# Tuning a nanobody against a Prevotellaceae acetyltransferase

The starting design was a nanobody (VHH) modelled against two helical stretches of an acetyltransferase from Prevotellaceae. All structures and binding outcomes here came from computation, and none was measured.

Target sequence: MEVKVTVNNDGGTVTAYEEGTQVGQLDFVFMQGGLSIEHTRTFKGHEGKGVAGDLVQAATDYAVDHNLKVRPLCSYAEAWYERHPQYSGMLV

Starting nanobody: QVQLQESGGGLVQAGGSLRLSCAASGNISSILLTGWYRQAPGKEREFVAGILSNGNTSYADSVKGRFTISRDNAKNTVYLQMNSLKPEDTAVYYCAVDLLRTKNYGSRYPYWGQGTQVTVSS

In silico complex, binder last:
Amino acid sequence: MEVKVTVNNDGGTVTAYEEGTQVGQLDFVFMQGGLSIEHTRTFKGHEGKGVAGDLVQAATDYAVDHNLKVRPLCSYAEAWYERHPQYSGMLV
Amino acid sequence: QVQLQESGGGLVQAGGSLRLSCAASGNISSILLTGWYRQAPGKEREFVAGILSNGNTSYADSVKGRFTISRDNAKNTVYLQMNSLKPEDTAVYYCAVDLLRTKNYGSRYPYWGQGTQVTVSS
């Protein structure tokens, strides 16, 4: 699985691919001092493969690399941070 | 590839202190997270404390206020200062790192140390 982070002035997306086919997407927006994860989805037919978790992991890695805090607004992202307490210091 | 060497474990009486060290070597330029985890007999491994490349720290609720994680970048070493130790803290403590390679976000290579025993007697 490959994951790409695409950024623009207002936020960005994390996209996941299997063999060149997009299998999921995470949307985030920038805010003061961080990014807010707004929506996380796995495309139909690709559920149960850890795609959503990989998307949140990539957004988190991006945020750490760019010294940004994270607001996990979507319910999947919120649950992911509950399961990954090693990133709790990132939360706003 | 990364090598991790834990040290500082041992036997200590309740109320005492220990400092664990995790020295990293090898291809370490892209460490994103260094964490301490512990596993007591018959229990699953649990997160204890972590420090991110940007300096943010995290602690399990059971250790907040008693344990402090810190990093010495010159020595590529992360420390866990453990104060006010309790018998419940008895476990093997593992250091682990996650690497971020070449801006390939989401690609994880966790490396684990071999563990150091901490035993807290009552």
């Amino acid at each position: 699985m490959e994951v790409k982070v695409t950024v623009n002035n207002d936020g960005g997306t994390v996209t996941a691919y299997e063999e060149g086919t997009q299998v999921g997407q995470l949307d985030f927006v920038f805010m003061q001092g961080g990014l807010s994860i707004e929506h996380t989805r796995t495309f139909k037919g690709h559920e149960g493969k850890g795609v959503a978790g990989d998307l949140v992991q990539a957004a988190t890695d991006y945020a750490v690399d760019h010294n940004l805090k994270v607001r996990p607004l979507c319910s999947y992202a919120e649950a992911w941070y509950e399961r990954h307490p090693q990133y709790s210091g990132m939360l706003v | 590839q990364v090598q991790l060497q834990e040290s500082g474990g041992g036997l200590v009486q309740a109320g005492g202190s220990l400092r664990l060290s995790c020295a990293a070597s090898g291809n370490i330029s892209s460490i994103l997270l260094t964490g301490w985890y512990r596993q007591a007999p018959g229990k699953e491994r649990e997160f204890v404390a972590g420090i991110l490349s940007n300096g943010n720290t995290s602690y399990a609720d059971s250790v907040k206020g008693r344990f402090t994680i810190s990093r010495d970048n010159a020595k590529n070493t992360v420390y866990l200062q453990m104060n006010s130790l309790k018998p419940e803290d008895t476990a093997v403590y593992y250091c682990a790192v996650d690497l971020l390679r070449t801006k390939n976000y989401g690609s994880r290579y966790p490396y684990w140390g071999q563990g150091t025993q901490v035993t807290v007697s009552s």

Numbering runs sequentially along each chain, with no antibody scheme applied.

One target stretch ran from Gln57 to Asp65 and mostly faced CDR3, where the binder's Leu100, Lys103, Tyr105, Gly106 and Arg108 made contact. The other, Pro85 to Met90, met CDR2's Asn56 and Ser58, CDR1's Leu33 and the framework's Phe47. The binder's Leu32 lay against the first stretch, and its Leu52 spanned both.

## The CDR2 and CDR3 contacts

Round 1 tested p.Ser58Thr, and the predicted verdict was reduced binding. In CDR2, Ser58 had hydrogen-bonded to the backbone of the target's Gln86, Ser88 and Gly89, also bonding to Ser88 itself and packing against Gln86. Threonine kept only the Gly89 bond, suggesting that its extra methyl disturbed a close fit. The binder's Leu32 and Leu33 picked up the target's Tyr87, but Arg108 lost its salt bridge to the target's Asp61. The starting design remained the current lead.

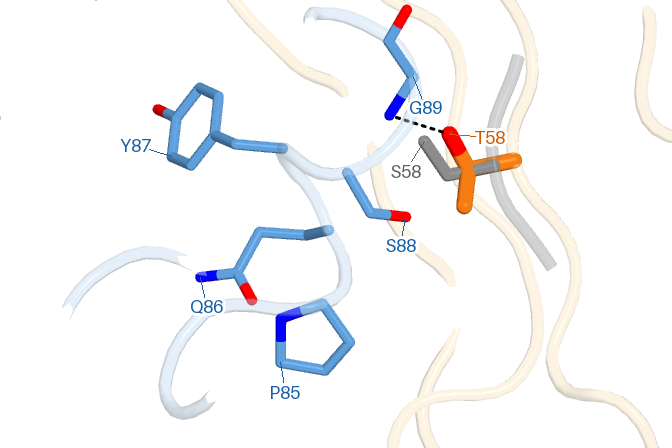
p.Ser58Thr beside target Pro85 to Gly89, with the old side chain gray, the new one orange and target residues blue. The close-ups each come from a single predicted structure, whose polar contacts are dashed; the text follows the consensus of the predictions, so the two can differ.

Round 2 looked at p.Arg108Tyr, and the predicted call was much weaker binding. This CDR3 arginine had packed against the target's Gln57, paired with Asp61 and hydrogen-bonded to Tyr87. The variant could not be docked with confidence, so any explanation is tentative, but tyrosine's long, rigid side chain may have fitted this polar site poorly.

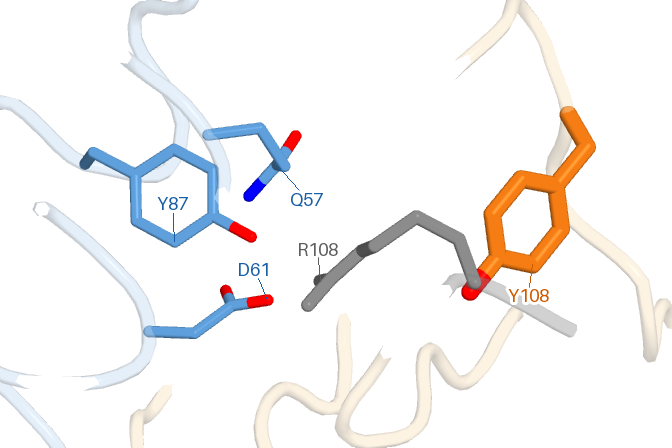
p.Arg108Tyr overlaid on the earlier design's pose, near target Gln57, Asp61 and Tyr87.

With p.Asn56Trp in place for round 3, the modelled binder fell far short of the current lead. Asn56 had rested against the target's Gly89. No reliable binding arrangement emerged with tryptophan, perhaps because an indole was too bulky so near the target's backbone.

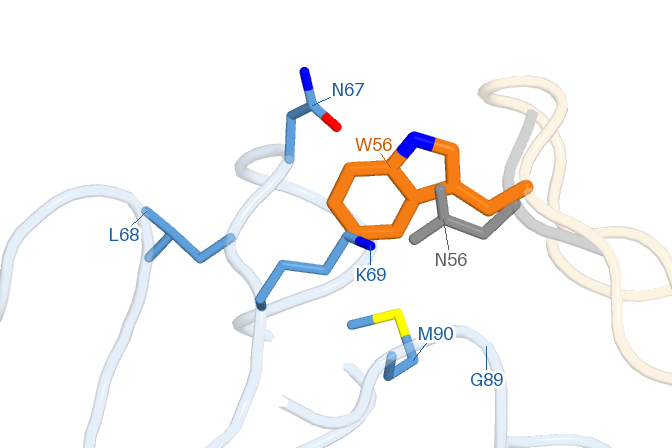
p.Asn56Trp superimposed on the earlier pose, with target Asn67, Leu68, Lys69, Gly89 and Met90.

In round 4, the p.Leu52Arg variant was predicted to be a far worse binder than the current lead. Leu52 had nestled among the target's Val64, Tyr87 and Met90. The variant's placement was uncertain, and pushing a charge into that hydrophobic patch was a plausible cause. None of these mutations was kept.

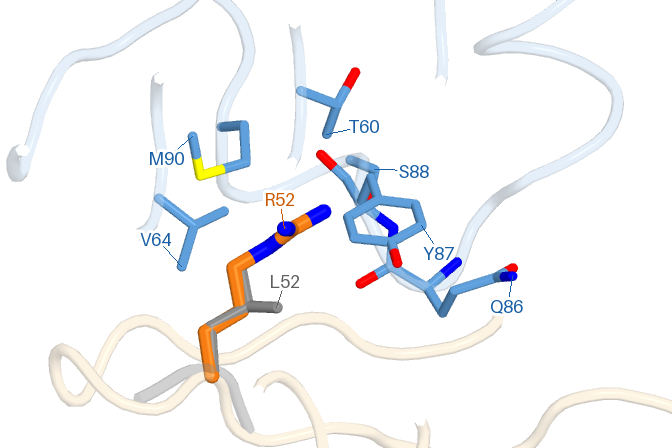
p.Leu52Arg placed on the earlier pose, among target Thr60, Val64, Gln86, Tyr87, Ser88 and Met90.

## Around the target's Tyr87

The computed verdict on round 5's p.Leu32Phe was improved binding. In CDR1, leucine had touched the target's Asp61 and Val64. Phenylalanine kept both and reached Tyr87, so its broad ring probably helped by bridging the two helical stretches. The binder's Asn56 also gained a hydrogen bond to the target's Gly89 backbone. This variant became the current lead.

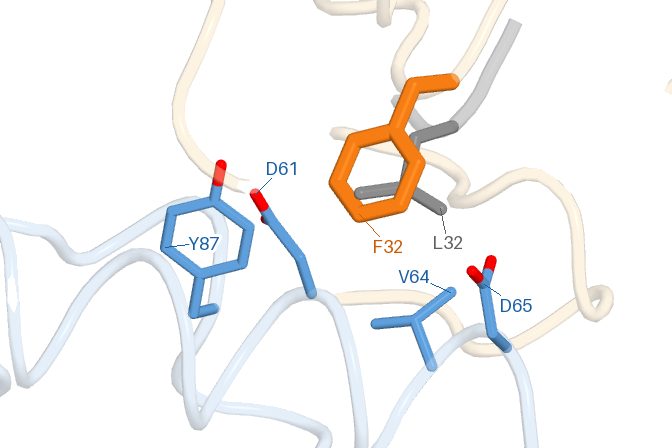
p.Leu32Phe with target Asp61, Val64, Asp65 and Tyr87.

Round 6 tried p.Asp98Glu, which was predicted to do essentially nothing to binding. Asp98 in CDR3 had no consistent contact, and the longer glutamate only grazed the target's Tyr87. Elsewhere, the binder's Ser58 regained a hydrogen bond to Ser88 while Asn56 lost its hold on Gly89. Position 98 seemed too peripheral for this small extension to matter, and aspartate stayed.

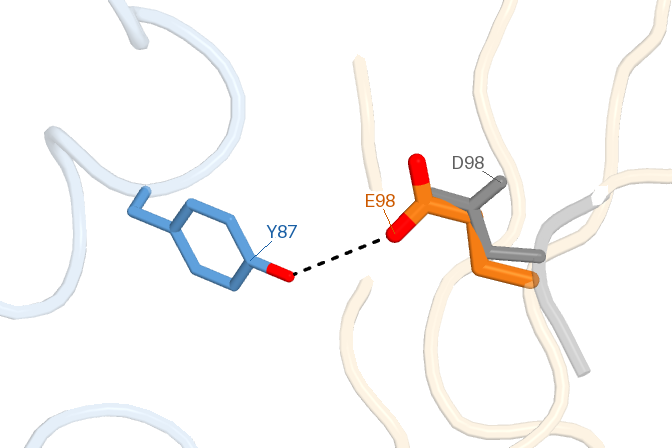
p.Asp98Glu beside target Tyr87.

## Along the target's Gln86 to Gly89

Carrying p.Ser58Asn in round 7, the binder was predicted to underperform the current lead by a wide margin. Serine had bonded to the backbone of the target's Gln86, Ser88 and Gly89. Asparagine kept the Gln86 and Gly89 bonds and traded the Ser88 backbone bond and Gln86 packing for other contacts with Ser88. The binder's Lys103 even recovered a salt bridge to the target's Asp65. These contacts did not explain so large a drop, though the bigger side chain may have strained the fit.

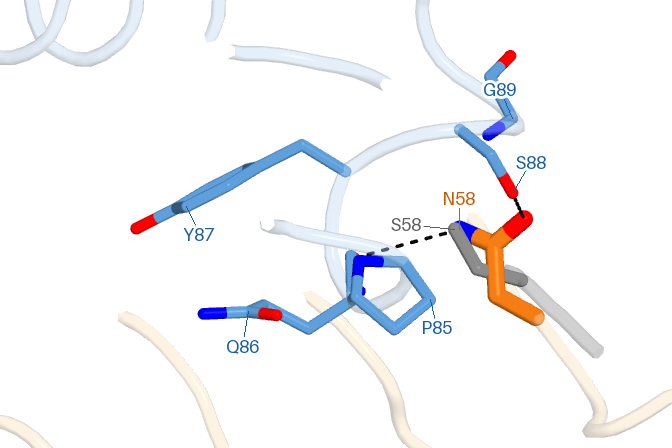
p.Ser58Asn against target Pro85 to Gly89.

Round 8's p.Ser58Ile variant came out as a much poorer binder in the prediction. No trustworthy complex was found. Isoleucine is branched like threonine but larger, and it has no hydroxyl, so it probably crowded the target's Gln86, Ser88 and Gly89 while leaving their backbone without serine's hydrogen bonds.

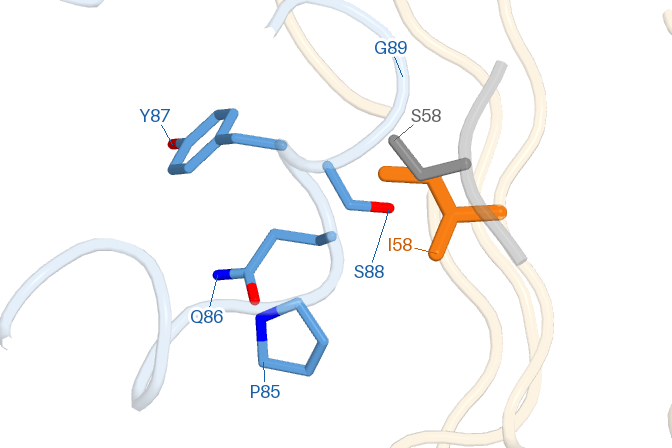
p.Ser58Ile overlaid on the earlier pose, alongside target Pro85 to Gly89.

For p.Ser58Asp in round 9, the predicted verdict was sharply reduced binding. Again the model did not settle on a dependable pose. Besides being larger than serine, aspartate cannot normally donate a side-chain hydrogen bond, and its negative charge would sit badly near backbone carbonyls. The current lead kept Ser58.

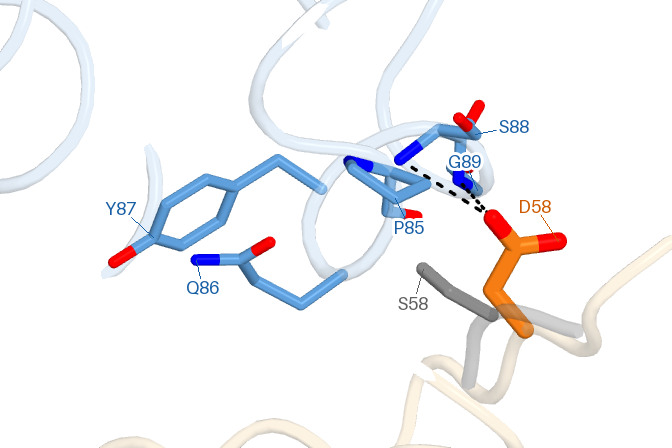
p.Ser58Asp superimposed on the earlier pose, facing target Pro85 to Gly89.

Round 10 examined p.Leu33Phe, and the predicted call was enhanced binding. This CDR1 position packed against the target's Gln86 both before and after, while the binder's Leu52 lost contact with Met90. A flat ring may have covered the glutamine better, but no new contact accounted for the gain. Phe33 joined Phe32 in the current lead.

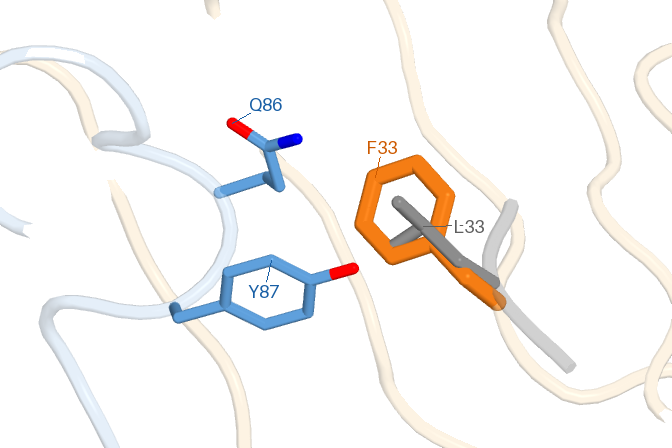
p.Leu33Phe next to target Gln86 and Tyr87.

## CDR3 on the Gln57 to Asp65 helix

With p.Arg108His in round 11, the binder was expected to outbind the current lead. Arginine had been hydrogen-bonding to the target's Gln57 and Tyr87, packing on Gln57 and forming a salt bridge with Asp61. Histidine gave up the salt bridge and the Tyr87 bond, but both packed against and hydrogen-bonded to Gln57 and Asp61. Given tyrosine's result in round 2, a ring alone seemed insufficient, and histidine's compact, polar shape was the likelier advantage. His108 was carried forward.

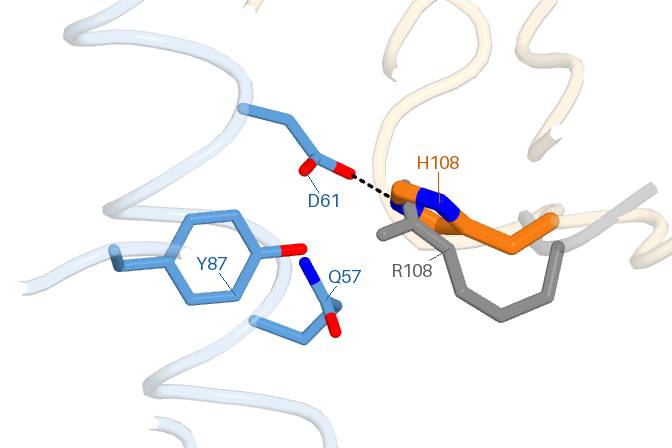
p.Arg108His with target Gln57, Asp61 and Tyr87.

In round 12, the p.Tyr105Phe variant was modelled as about as good a binder as the current lead. Tyr105 had lain against the target's Val5, Ala58, Asp61, Tyr62 and Asp65, with a hydrogen bond to Asp65. Phenylalanine instead touched Glu2 near the target's N-terminus, and the binder's His108 stopped packing on Asp61. The contacts left it unclear why so much rearrangement cost so little. Tyrosine was retained.

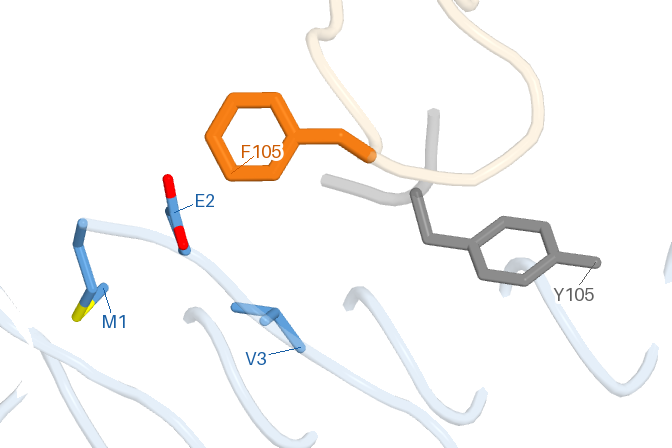
p.Tyr105Phe near target Met1, Glu2 and Val3, with the old binder overlaid on the new pose.

The computed verdict on p.Lys103Arg in round 13 was essentially unchanged binding. Lys103 had no persistent contact in the current lead, whereas arginine formed a salt bridge with the target's Asp65. A surface ion pair often barely repays the cost of displacing water, which might explain the result. Lysine stayed.

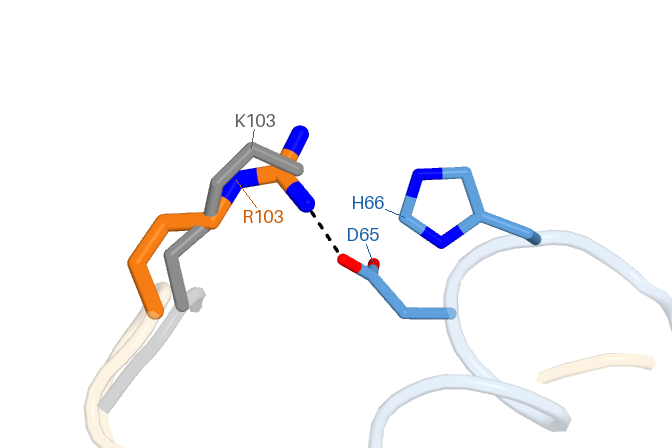
p.Lys103Arg beside target Asp65 and His66.

Round 14 looked at p.Tyr105His, and the prediction was little or no effect on binding. Histidine left tyrosine's site and only brushed the target's Glu2 and Val3. The binder's Gly106 lost its backbone hydrogen bond to Asp61, while Asn54 gained one to the Val64 backbone. Together with round 12, this suggested that Tyr105 mattered less than its extensive contacts implied. The current lead was unchanged.

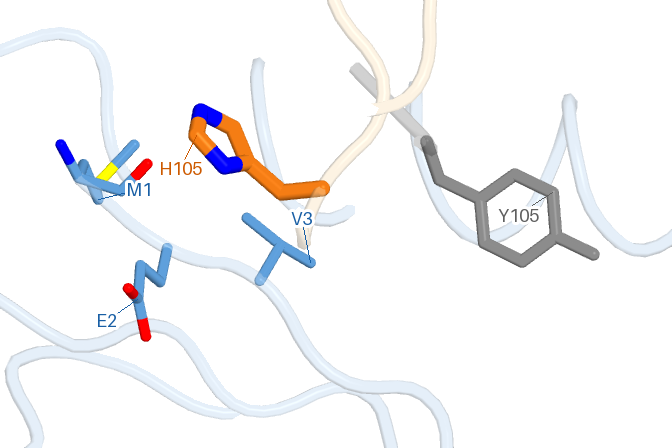
p.Tyr105His near target Met1, Glu2 and Val3, with the old binder superimposed on the new pose.

## The CDR2 and CDR1 side

With p.Ser58Met in round 15, the binder was predicted to trail the current lead badly. Methionine packed against the target's Gln86, Ser88 and Gly89 but made none of serine's hydrogen bonds. The binder's Asn54 also lost its bond to Asn67, and Asn56 its bonds to the Gly89 and Met90 backbone, although Leu52 regained Met90. As with the other replacements here, extra bulk probably upset CDR2's close approach. Serine was kept.

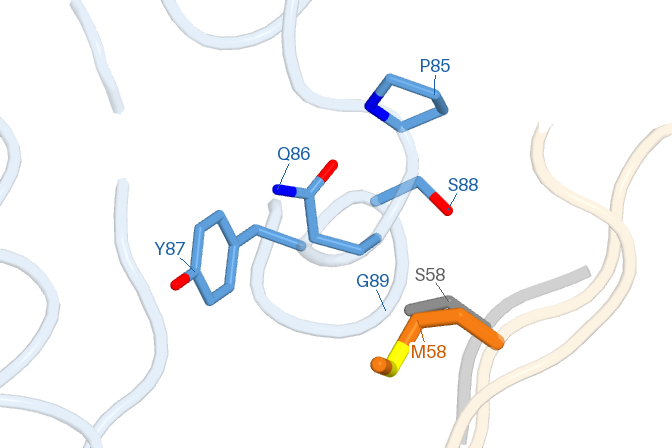
p.Ser58Met against target Pro85 to Gly89.

Round 16's p.Phe32Met variant was a worse predicted binder than the current lead. Methionine still touched the target's Val64 and Tyr87 but lost Asp61. Leucine had missed Tyr87, so phenylalanine's advantage seemed to lie in covering the whole patch. Phe32 stayed.

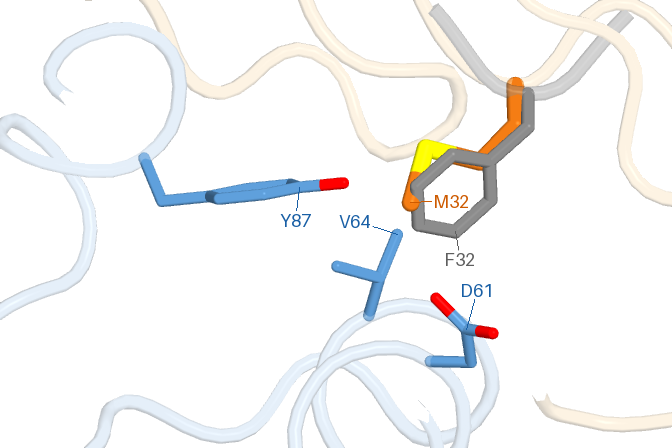
p.Phe32Met with target Asp61, Val64 and Tyr87.

## The whole interface

The best design overall was p.Leu32Phe/p.Leu33Phe/p.Arg108His. Its predicted binding was far better than the starting design's, and its interface was modelled with confidence.

Final nanobody: QVQLQESGGGLVQAGGSLRLSCAASGNISSIFFTGWYRQAPGKEREFVAGILSNGNTSYADSVKGRFTISRDNAKNTVYLQMNSLKPEDTAVYYCAVDLLRTKNYGSHYPYWGQGTQVTVSS

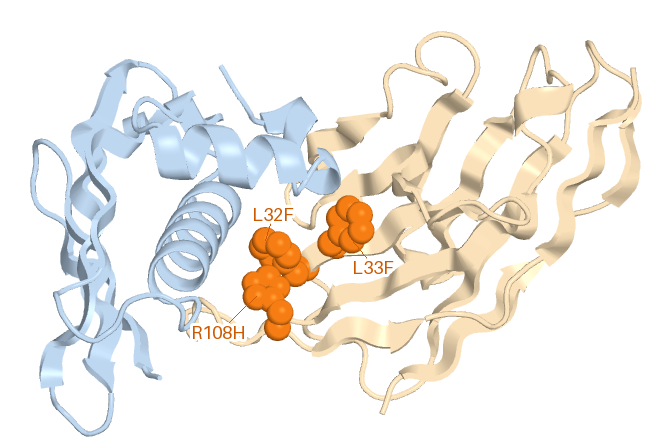
The final complex, with the target pale blue, the binder pale orange and side chains differing from the start as orange spheres.

The predictions favored phenylalanine at binder position 32, spanning the target's Asp61, Val64 and Tyr87, and at 33, against Gln86. They favored a compact, polar histidine at 108, facing Gln57 and Asp61. In CDR2, they favored keeping hydrophobic Leu52 against Val64 and Tyr87, modestly sized Asn56 by Gly89 and Met90, and the small hydroxyl of Ser58 on the Gln86 to Gly89 backbone.

Positions 98, 103 and 105 tolerated the replacements tried, and adding a salt bridge to the target's Asp65 brought no clear predicted benefit. The predictions argued against arginine at 52, tryptophan at 56, tyrosine at 108 and, most consistently, side chains larger than serine at 58.